# Reading a minibinder's interface with a cupin barrel protein

Target, a Cupin 2 conserved barrel domain-containing protein from Candidatus Kaiserbacteria: MEKHVIVRKGEISEMLASPSNPGKKMFPPFGGFEGQKSAFRLLEDTTVSNSPEIHETEGDLWLCLQGEVQFTCGGTLTEPQEVAPNEISGRAIEGSETMTLHEGDWLWIPPGVAHMHAAEKTTRLIIIKIPGLTKS

Starting minibinder, 72 residues: SLFDFNAPDWEMSLTYTEKPDDKDKPKDKDKPDYRFELSFEKDGDYRKQTIYFYDDDNNSPYFKITITWKTN

Computed backbone of the complex, before any changes:
């Protein structure tokens, strides 16, 4: 079954009308993907550094909508632990590459790639989870 | 012309279908089971970026992400 979701400027502006606070604010997903409720979301991060992770069966498509965000990608997770089916968390990433996204920049993170991100100020991001992918 | 969050008008769209599950297809561990393409279009004051995701040899996208915005 084909699904189609449209998100307009006014809707996002309304979602962002509340003041930002330190921490990660993950908004409800835009439109439902059957079995994948986090597939298309707005994220507002203020003064955060997220834990390193690997997604084994999906890729992350990120868009920096507003502000700046640092992504660290690649390398090897230290102290890896499976925290849910096909979801691995770790303490740190070794041998990775760090990059900064600015407004309008896209980043594709394939399945199996260790990653984390950090924001010193407020950044607003779109995250789209691309399902049904395999690492192997 | 980069996407501008403060542009007078913009929208995002996502079109999605289930990726085909081909149980008879041999897995190649050295190849991803997808490919993607990027495109950019200009039409007067409007700009459009599109990202397509395709299954292997299928020429119909199973994921399509578009952002359209109006420049000043």
């Amino acid at each position: 079954m084909e699904k189609h979701v449209i998100v307009r400027k006014g809707e996002i502006s309304e979602m962002l009308a509340s003041p930002s606070n330190p921490g990660k604010k993950m908004f409800p997903p835009f439109g439902g993907f059957e079995g994948q409720k986090s597939a298309f979301r707005l994220l507002e991060d203020t003064t955060v550094s997220n834990s390193p992770e690997i997604h084994e069966t999906e890729g992350d498509l990120w868009l920096c909508l507003q502000g700046e965000v640092q992504f660290t990608c690649g390398g090897t997770l230290t102290e890896p632990q499976e925290v849910a089916p096909n979801e691995i968390s770790g303490r740190a990433i070794e041998g990775s590459e760090t990059m900064t996204l600015h407004e309008g920049d896209w980043l594709w993170i394939p399945p199996g790639v260790a990653h984390m991100h950090a924001a010193e100020k407020t950044t607003r991001l779109i995250i789209i989870k691309i399902p049904g992918l395999t690492k192997s | 012309s980069l996407f501008d969050f403060n542009a007078p008008d913009w929208e995002m769209s996502l079109t999605y279908t289930e990726k085909p599950d081909d149980k008879d297809k041999p897995k190649d561990k050295d190849k991803p089971d997808y490919r993607f393409e990027l495109s950019f279009e200009k039409d007067g004051d409007y700009r459009k970026q599109t990202i397509y995701f395709y299954d292997d040899d299928n020429n119909s996208p199973y994921f399509k992400i578009t952002i359209t915005w109006k420049t000043n």

The binder's first strand pairs with the target's N-terminal strand through backbone hydrogen bonds to target Lys3, Val5, Val7 and Lys9. Its other three strands cover a largely hydrophobic target surface that includes Leu61, Trp106, Trp108, Ile128 and Ile130. All structures and outcomes here are a model's predictions, not laboratory measurements. Each round makes substitutions in the working design, the best one so far.

## The first strand and its neighboring loops

Problem 1. True or false: the Leu14Tyr variant would outperform the starting design.

Solution. False, it is predicted to underperform. Binder Leu14 lies against target Phe33 and Phe40. Tyrosine keeps the backbone bond to target Val5 and adds a hydrogen bond to Gln36, but both it and binder Tyr16 are now out of contact with Phe33. The larger, more polar ring may fit this hydrophobic spot poorly. Leu14 stays.

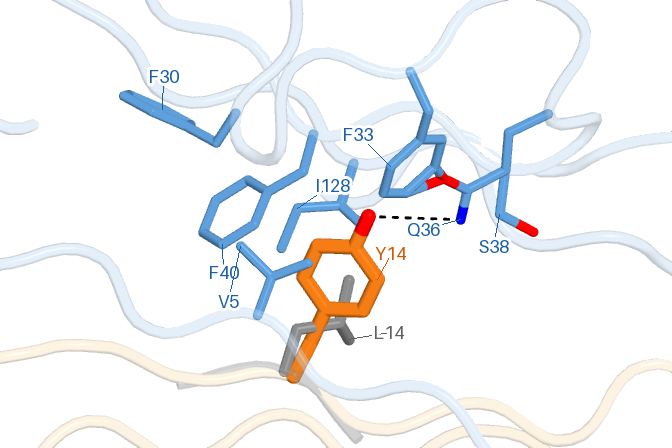
Leu14Tyr, with the old side chain gray, the new one orange, and target residues including Phe33, Gln36 and Phe40 blue. Only one of the repeated predictions is pictured each time, with dashes for its possible hydrogen bonds; only those that persist from model to model count as bonds in the text.

Problem 2. After Asp4Glu, Phe5Val and Met12Arg, how well does this binder bind?

Solution. Far less well, the model predicts, and it cannot place the variant reliably. In the working design, Phe5 touches target Ile12, Leu65 and Gln66, while Met12 sits among target Phe40, Leu63 and Ile126. Burying a charge there is plausibly costly, as is shrinking Phe5, but neither effect is isolated.

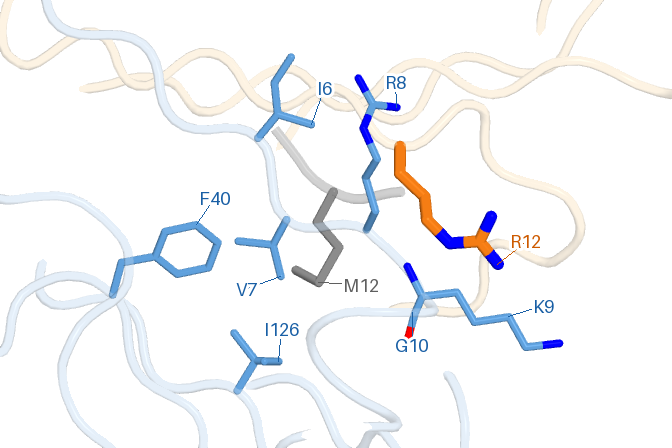
Met12Arg near target Val7, Phe40 and Ile126, with the variant laid onto the earlier design's pose.

Problem 3. Following Met12Ile, how does the binder compare with the working design?

Solution. It is predicted to bind better. Isoleucine retains the backbone bond to target Val7 and the contacts with Phe40 and Ile126, though it no longer reaches Leu63. Elsewhere, binder Ile67 meets target Trp106. Beta-branched side chains favor strands, so isoleucine may steady the pairing while staying hydrophobic. Met12Ile is carried forward.

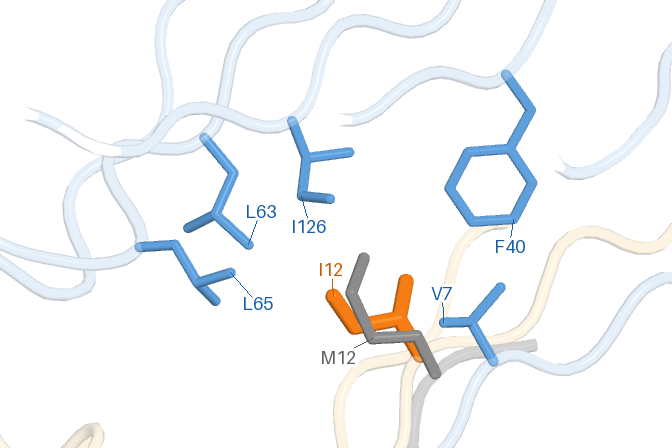
Met12Ile among target Val7, Phe40, Leu63 and Ile126.

Problem 4. Are Pro8Tyr, Glu11Ala and Lys29Ile together expected to enhance or reduce affinity?

Solution. They are expected to reduce it. Binder Ala11 still touches target Ile6 and Arg8 but cannot form glutamate's salt bridge with Arg8. Binder positions 8 and 29 at most graze the target, so the missing charge pair is a likely, though unproven, cause.

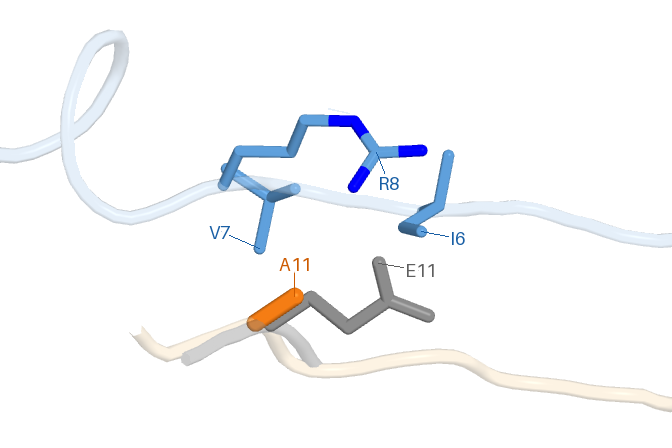
Glu11Ala beside target Ile6, Val7 and Arg8.

Problem 5. What is the binding outcome of Leu14Val?

Solution. No meaningful shift is predicted. Valine preserves the backbone bond to target Val5 and the contact with Phe40, and also touches Phe33. A smaller aliphatic group seems to suit this spot better than tyrosine does. The working design keeps Leu14.

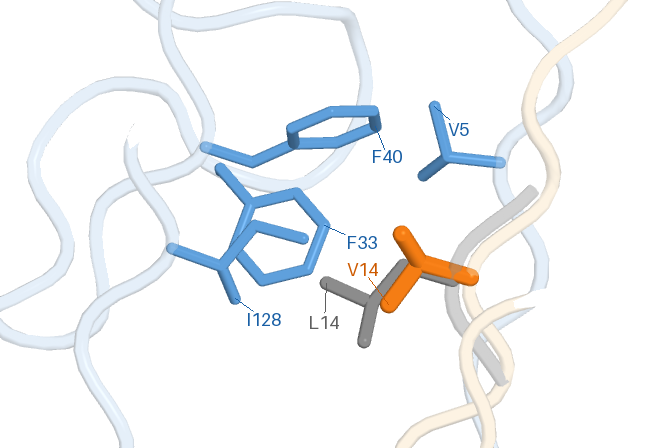
Leu14Val with target Val5, Phe33, Phe40 and Ile128.

Problem 6. Plainly put, does Glu18Lys help or harm binding?

Solution. Neither, in the prediction. Binder Glu18 hydrogen-bonds to the backbones of target Met1 and Glu34 but sits near Glu34's negative charge. Lysine merely brushes Met1. Relief from repulsion may offset the lost bonds, and Glu18 stays.

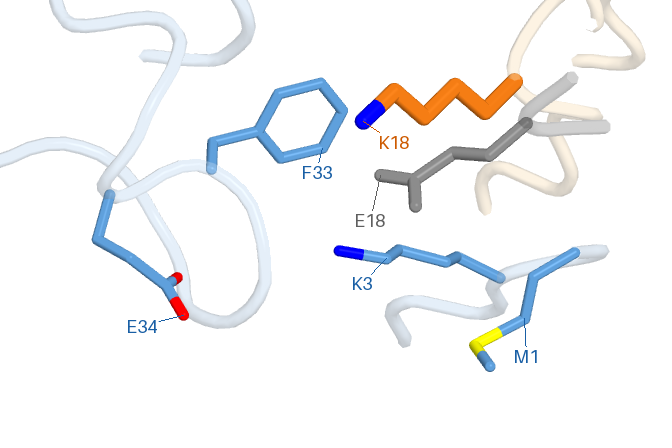
Glu18Lys near target Met1, Lys3 and Glu34.

Problem 7. True or false: the Lys27Gln variant would outperform the working design.

Solution. False, the two are predicted to tie. This binder loop position skims target Leu133 as lysine, and Leu133 and Lys135 as glutamine. Such marginal contact probably leaves little to gain or lose. Lys27 remains.

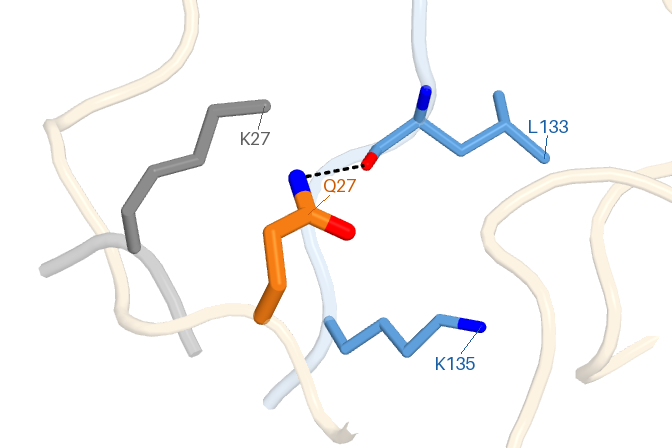
Lys27Gln near target Leu133 and Lys135, with the old binder laid onto the new pose.

Problem 8. After Ser13Phe, how well does this binder bind?

Solution. Probably less well, according to the model. Binder Ser13 hardly engages the target, whereas phenylalanine rests on target His4 and Ile6. However, binder Thr15 loses its hydrogen bond to His4, suggesting that the ring disrupts a polar interaction worth more than the added packing.

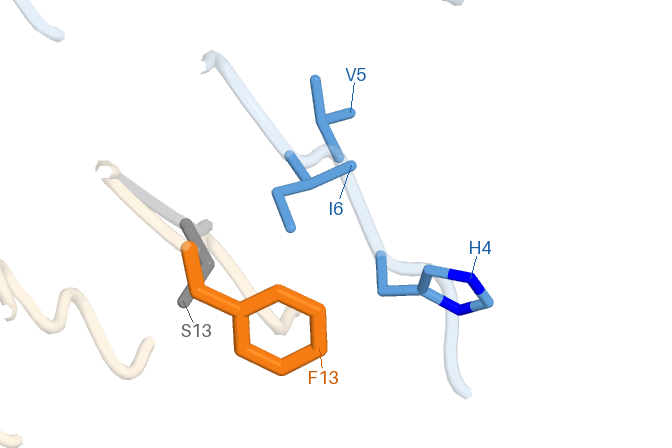
Ser13Phe beside target His4, Val5 and Ile6.

Problem 9. Following Ala7Val, Glu11Arg and Thr15Ile, how does the binder compare with the working design?

Solution. Its predicted binding is far worse, with no dependable bound arrangement. Binder Arg11 would face target Arg8 with a like charge in place of a salt bridge, and Ile15 lacks the hydroxyl that bonds to target His4. Binder Val7 adds bulk where the backbone bonds to target Lys9. Any of these could contribute.

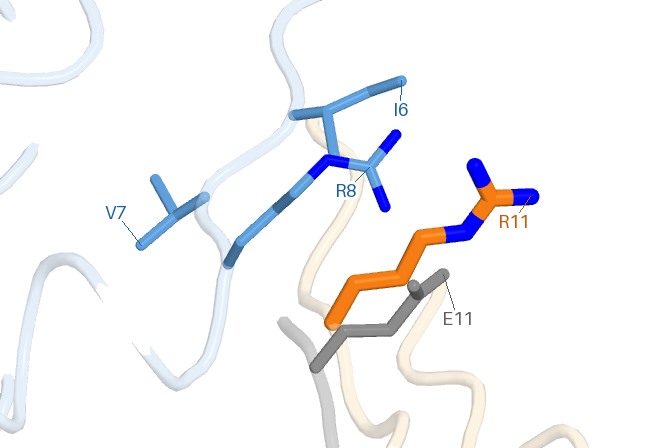
Glu11Arg with target Ile6, Val7 and Arg8.

Problem 10. Are Trp10Tyr, Lys27Asn and Pro32Tyr expected to enhance or reduce affinity?

Solution. They are expected to do neither. Binder Tyr10 holds on to target Lys9 and Ile12 but lets go of Leu65, and binder Asn27 makes no lasting contact. Unlike proline, binder Tyr32 reaches target Thr57, Pro111, Gly132 and Leu133. The gains and losses may cancel or may all be small. None is kept.

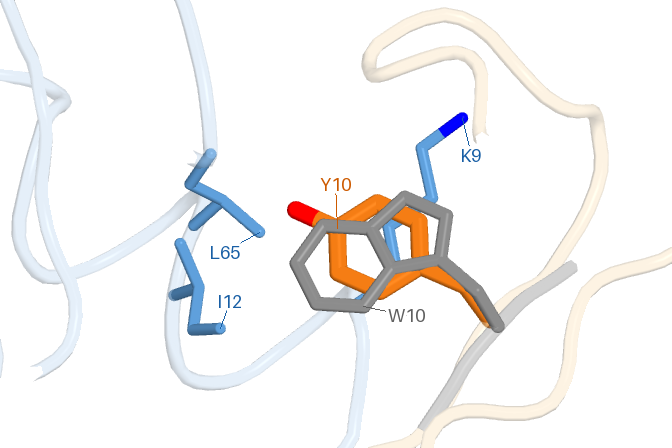
Trp10Tyr near target Lys9, Ile12 and Leu65.

## The sheet face and its edges

Problem 11. What is the binding outcome of Asp55Gln, Phe63Tyr and Ile67Leu?

Solution. A predicted improvement. Binder Gln55 reaches target Leu133, where aspartate has no stable partner. Binder Tyr63 trades target Phe33 for Ile128 while keeping Ile130 and Pro131, and binder Leu67 touches target Leu63 as well as Trp106. Binder Tyr62 also gains a hydrogen bond to the backbone of target Pro131. Fuller coverage of the hydrophobic surface may explain the gain, though no single substitution can claim it. All three are carried forward.

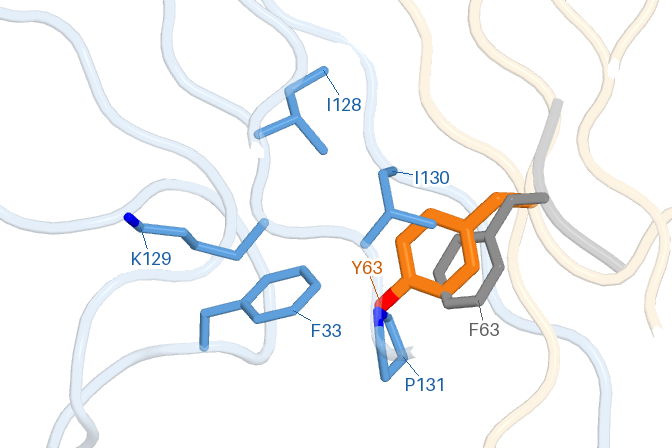
Phe63Tyr with target Phe33, Ile128, Ile130 and Pro131.

Problem 12. Do Tyr16Arg, Glu18Asp and Phe36Met help or harm binding?

Solution. They harm predicted binding. Binder Arg16 keeps the strand pairing and adds a hydrogen bond to target Gln36, but the shorter Asp18 loses the salt bridge that Glu18 now makes with target Lys3. Binder Met36 leaves target Trp108 for Leu61 and Trp106. The binder also shifts, pulling its Tyr34 off Trp108, so the damage may be spread across several sites.

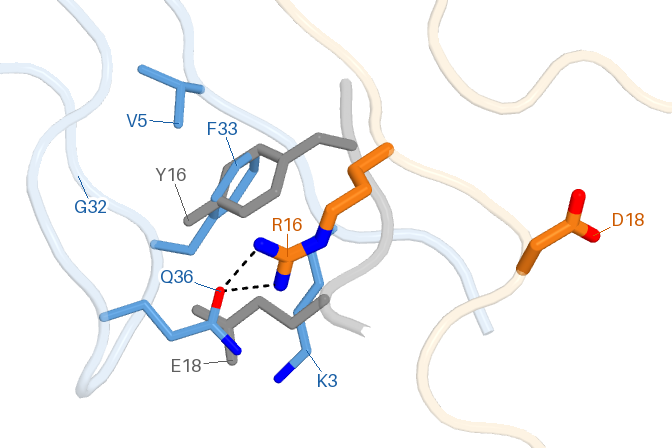
Tyr16Arg and Glu18Asp near target Lys3, Phe33 and Gln36.

Problem 13. True or false: a variant with Phe3Tyr, Asp22Arg and Phe53Tyr would outperform the working design.

Solution. False, it is predicted to fall far short. Binder Tyr3 loses contact with target Glu103, and binder Tyr53 with target Leu61, while position 22 stays off the interface. Binder Phe5's backbone bond to Glu103 and Glu18's salt bridge also disappear. The new hydroxyls may be hard to accommodate against hydrophobic surfaces, but their separate costs are unknown.

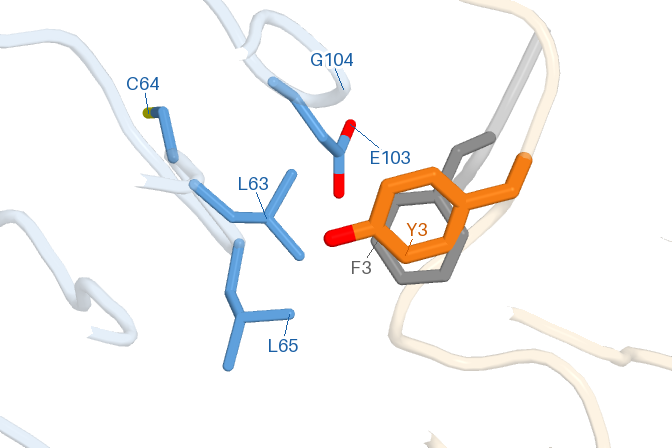
Phe3Tyr beside target Leu65, Glu103 and Gly104.

Problem 14. After Phe5Tyr, Leu14Phe and Tyr62His, how well does this binder bind?

Solution. Far less well, as modelled. Binder Tyr5 retains only target Gln66, and binder His62 gives up target Ile130 and Pro131. Binder Phe14 keeps target Phe40 but exchanges Phe33 for Phe30 and Ile128. The binder moves, and its Tyr34 and Phe36 leave target Trp108. Excess bulk at position 14 would agree with round 1, although the other substitutions could matter as much.

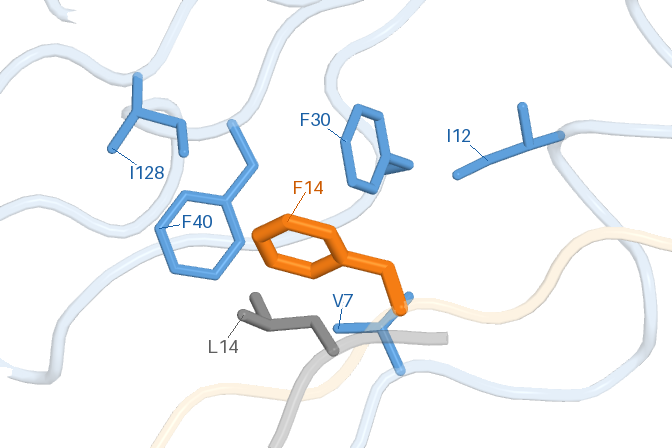
Leu14Phe near target Phe30, Phe40 and Ile128, with the old binder laid onto the new pose.

Problem 15. Following Asn6Asp, Thr15Ala and Phe53Met, how does the binder compare with the working design?

Solution. It is computed to bind far worse. Binder Ala15 touches target His4 but cannot replace threonine's hydrogen bond. Binder Met53 keeps target Trp108 and Ile130 but loses Leu61, and binder position 6 only grazes target Lys9 either way. The His4 and Leu61 losses echo rounds 8 and 13, which suggests that they matter without proving it.

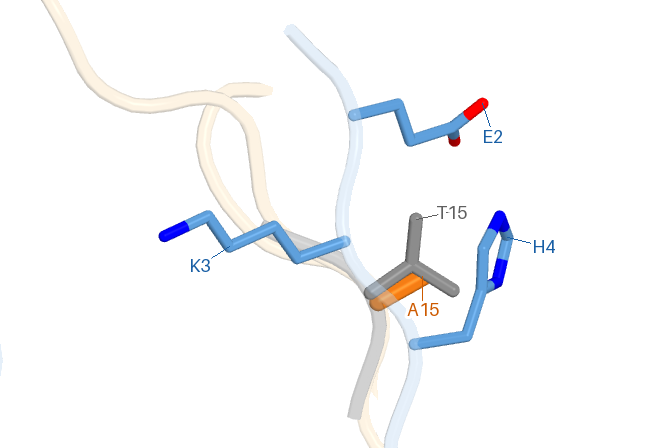
Thr15Ala beside target Glu2, Lys3 and His4.

## The loop between the first and second strands

Problem 16. Is Asp22Pro expected to enhance or reduce affinity?

Solution. It is expected to do neither. Binder position 22 has no persistent target contact as either residue, so removing a charge and restricting the backbone here apparently matter little. Asp22 stays.

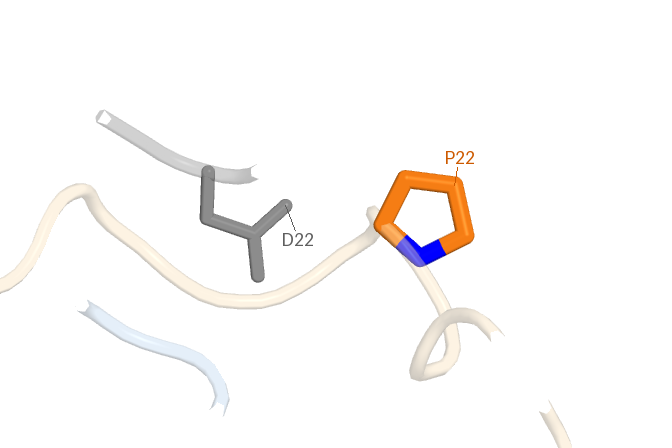
Asp22Pro, with the old binder laid onto the new pose and no target residue close enough to draw.

Problem 17. What is the binding outcome of Pro20Val?

Solution. No meaningful change is predicted. Neither proline nor valine settles against the target, and the binder's loop seems not to depend on proline's rigidity. Pro20 stays.

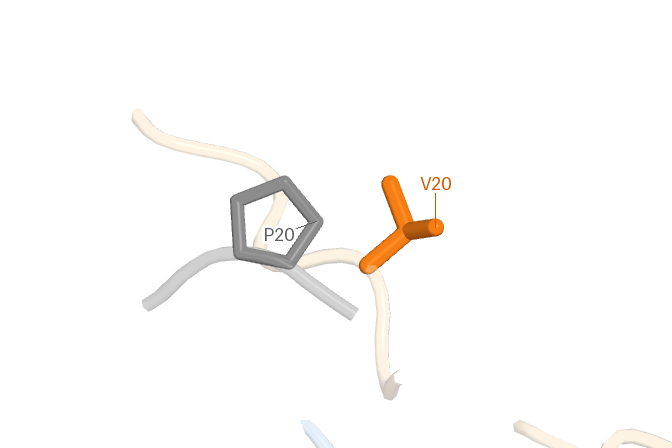
Pro20Val, with the old binder laid onto the new pose and no target residue within drawing range.

## The whole interface

The best design carries Met12Ile, Asp55Gln, Phe63Tyr and Ile67Leu. It is predicted to bind far better than the start, with a confidently modelled interface.

Final sequence: SLFDFNAPDWEISLTYTEKPDDKDKPKDKDKPDYRFELSFEKDGDYRKQTIYFYQDDNNSPYYKITLTWKTN

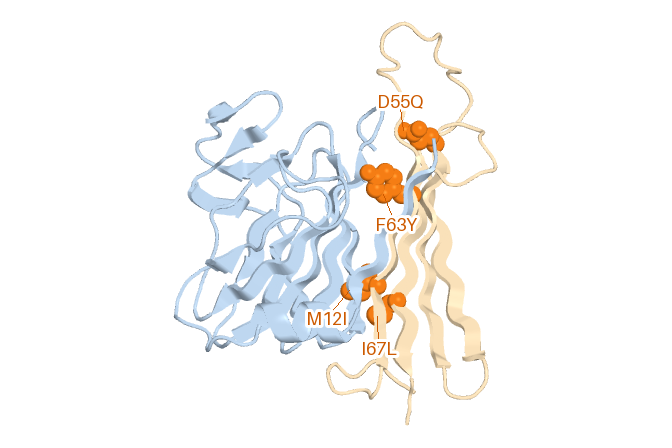
The final complex, with the target pale blue, the binder pale orange, and side chains that differ from the start as orange spheres.

## What this target wants from a binder

The predictions favor a first strand that pairs with the target's backbone and presents two different faces. On the hydrophobic face, they favor isoleucine at binder position 12 and leucine or valine at 14, against target Phe40. On the more polar face, they favor binder Glu11 opposite target Arg8 and binder Thr15 bonded to target His4, although both are substituted only alongside other residues.

Across the sheet, the favored design covers target Leu61, Trp106 and Trp108 with aromatic binder residues at 34, 36 and 53 and aliphatic ones at 51, 65 and 67. Binder Tyr62 and Tyr63 meet target Ile130 and Pro131, while binder Phe3 and Phe5 cover target Leu65. Binder Gln55, Tyr63 and Leu67 are supported as a set.

The predictions argue against tyrosine at binder position 14 and phenylalanine at 13. Less certainly, because the substitutions come in groups, they discourage a charge at 12, phenylalanine at 14, hydroxyls on the rings at 3, 5 and 53, and replacing the side chains at 36, 53 or 62 with methionine or histidine as tried here. Single substitutions at loop positions 20, 22 and 27 change little, and a new contact is no assurance of better predicted binding when an established one is lost.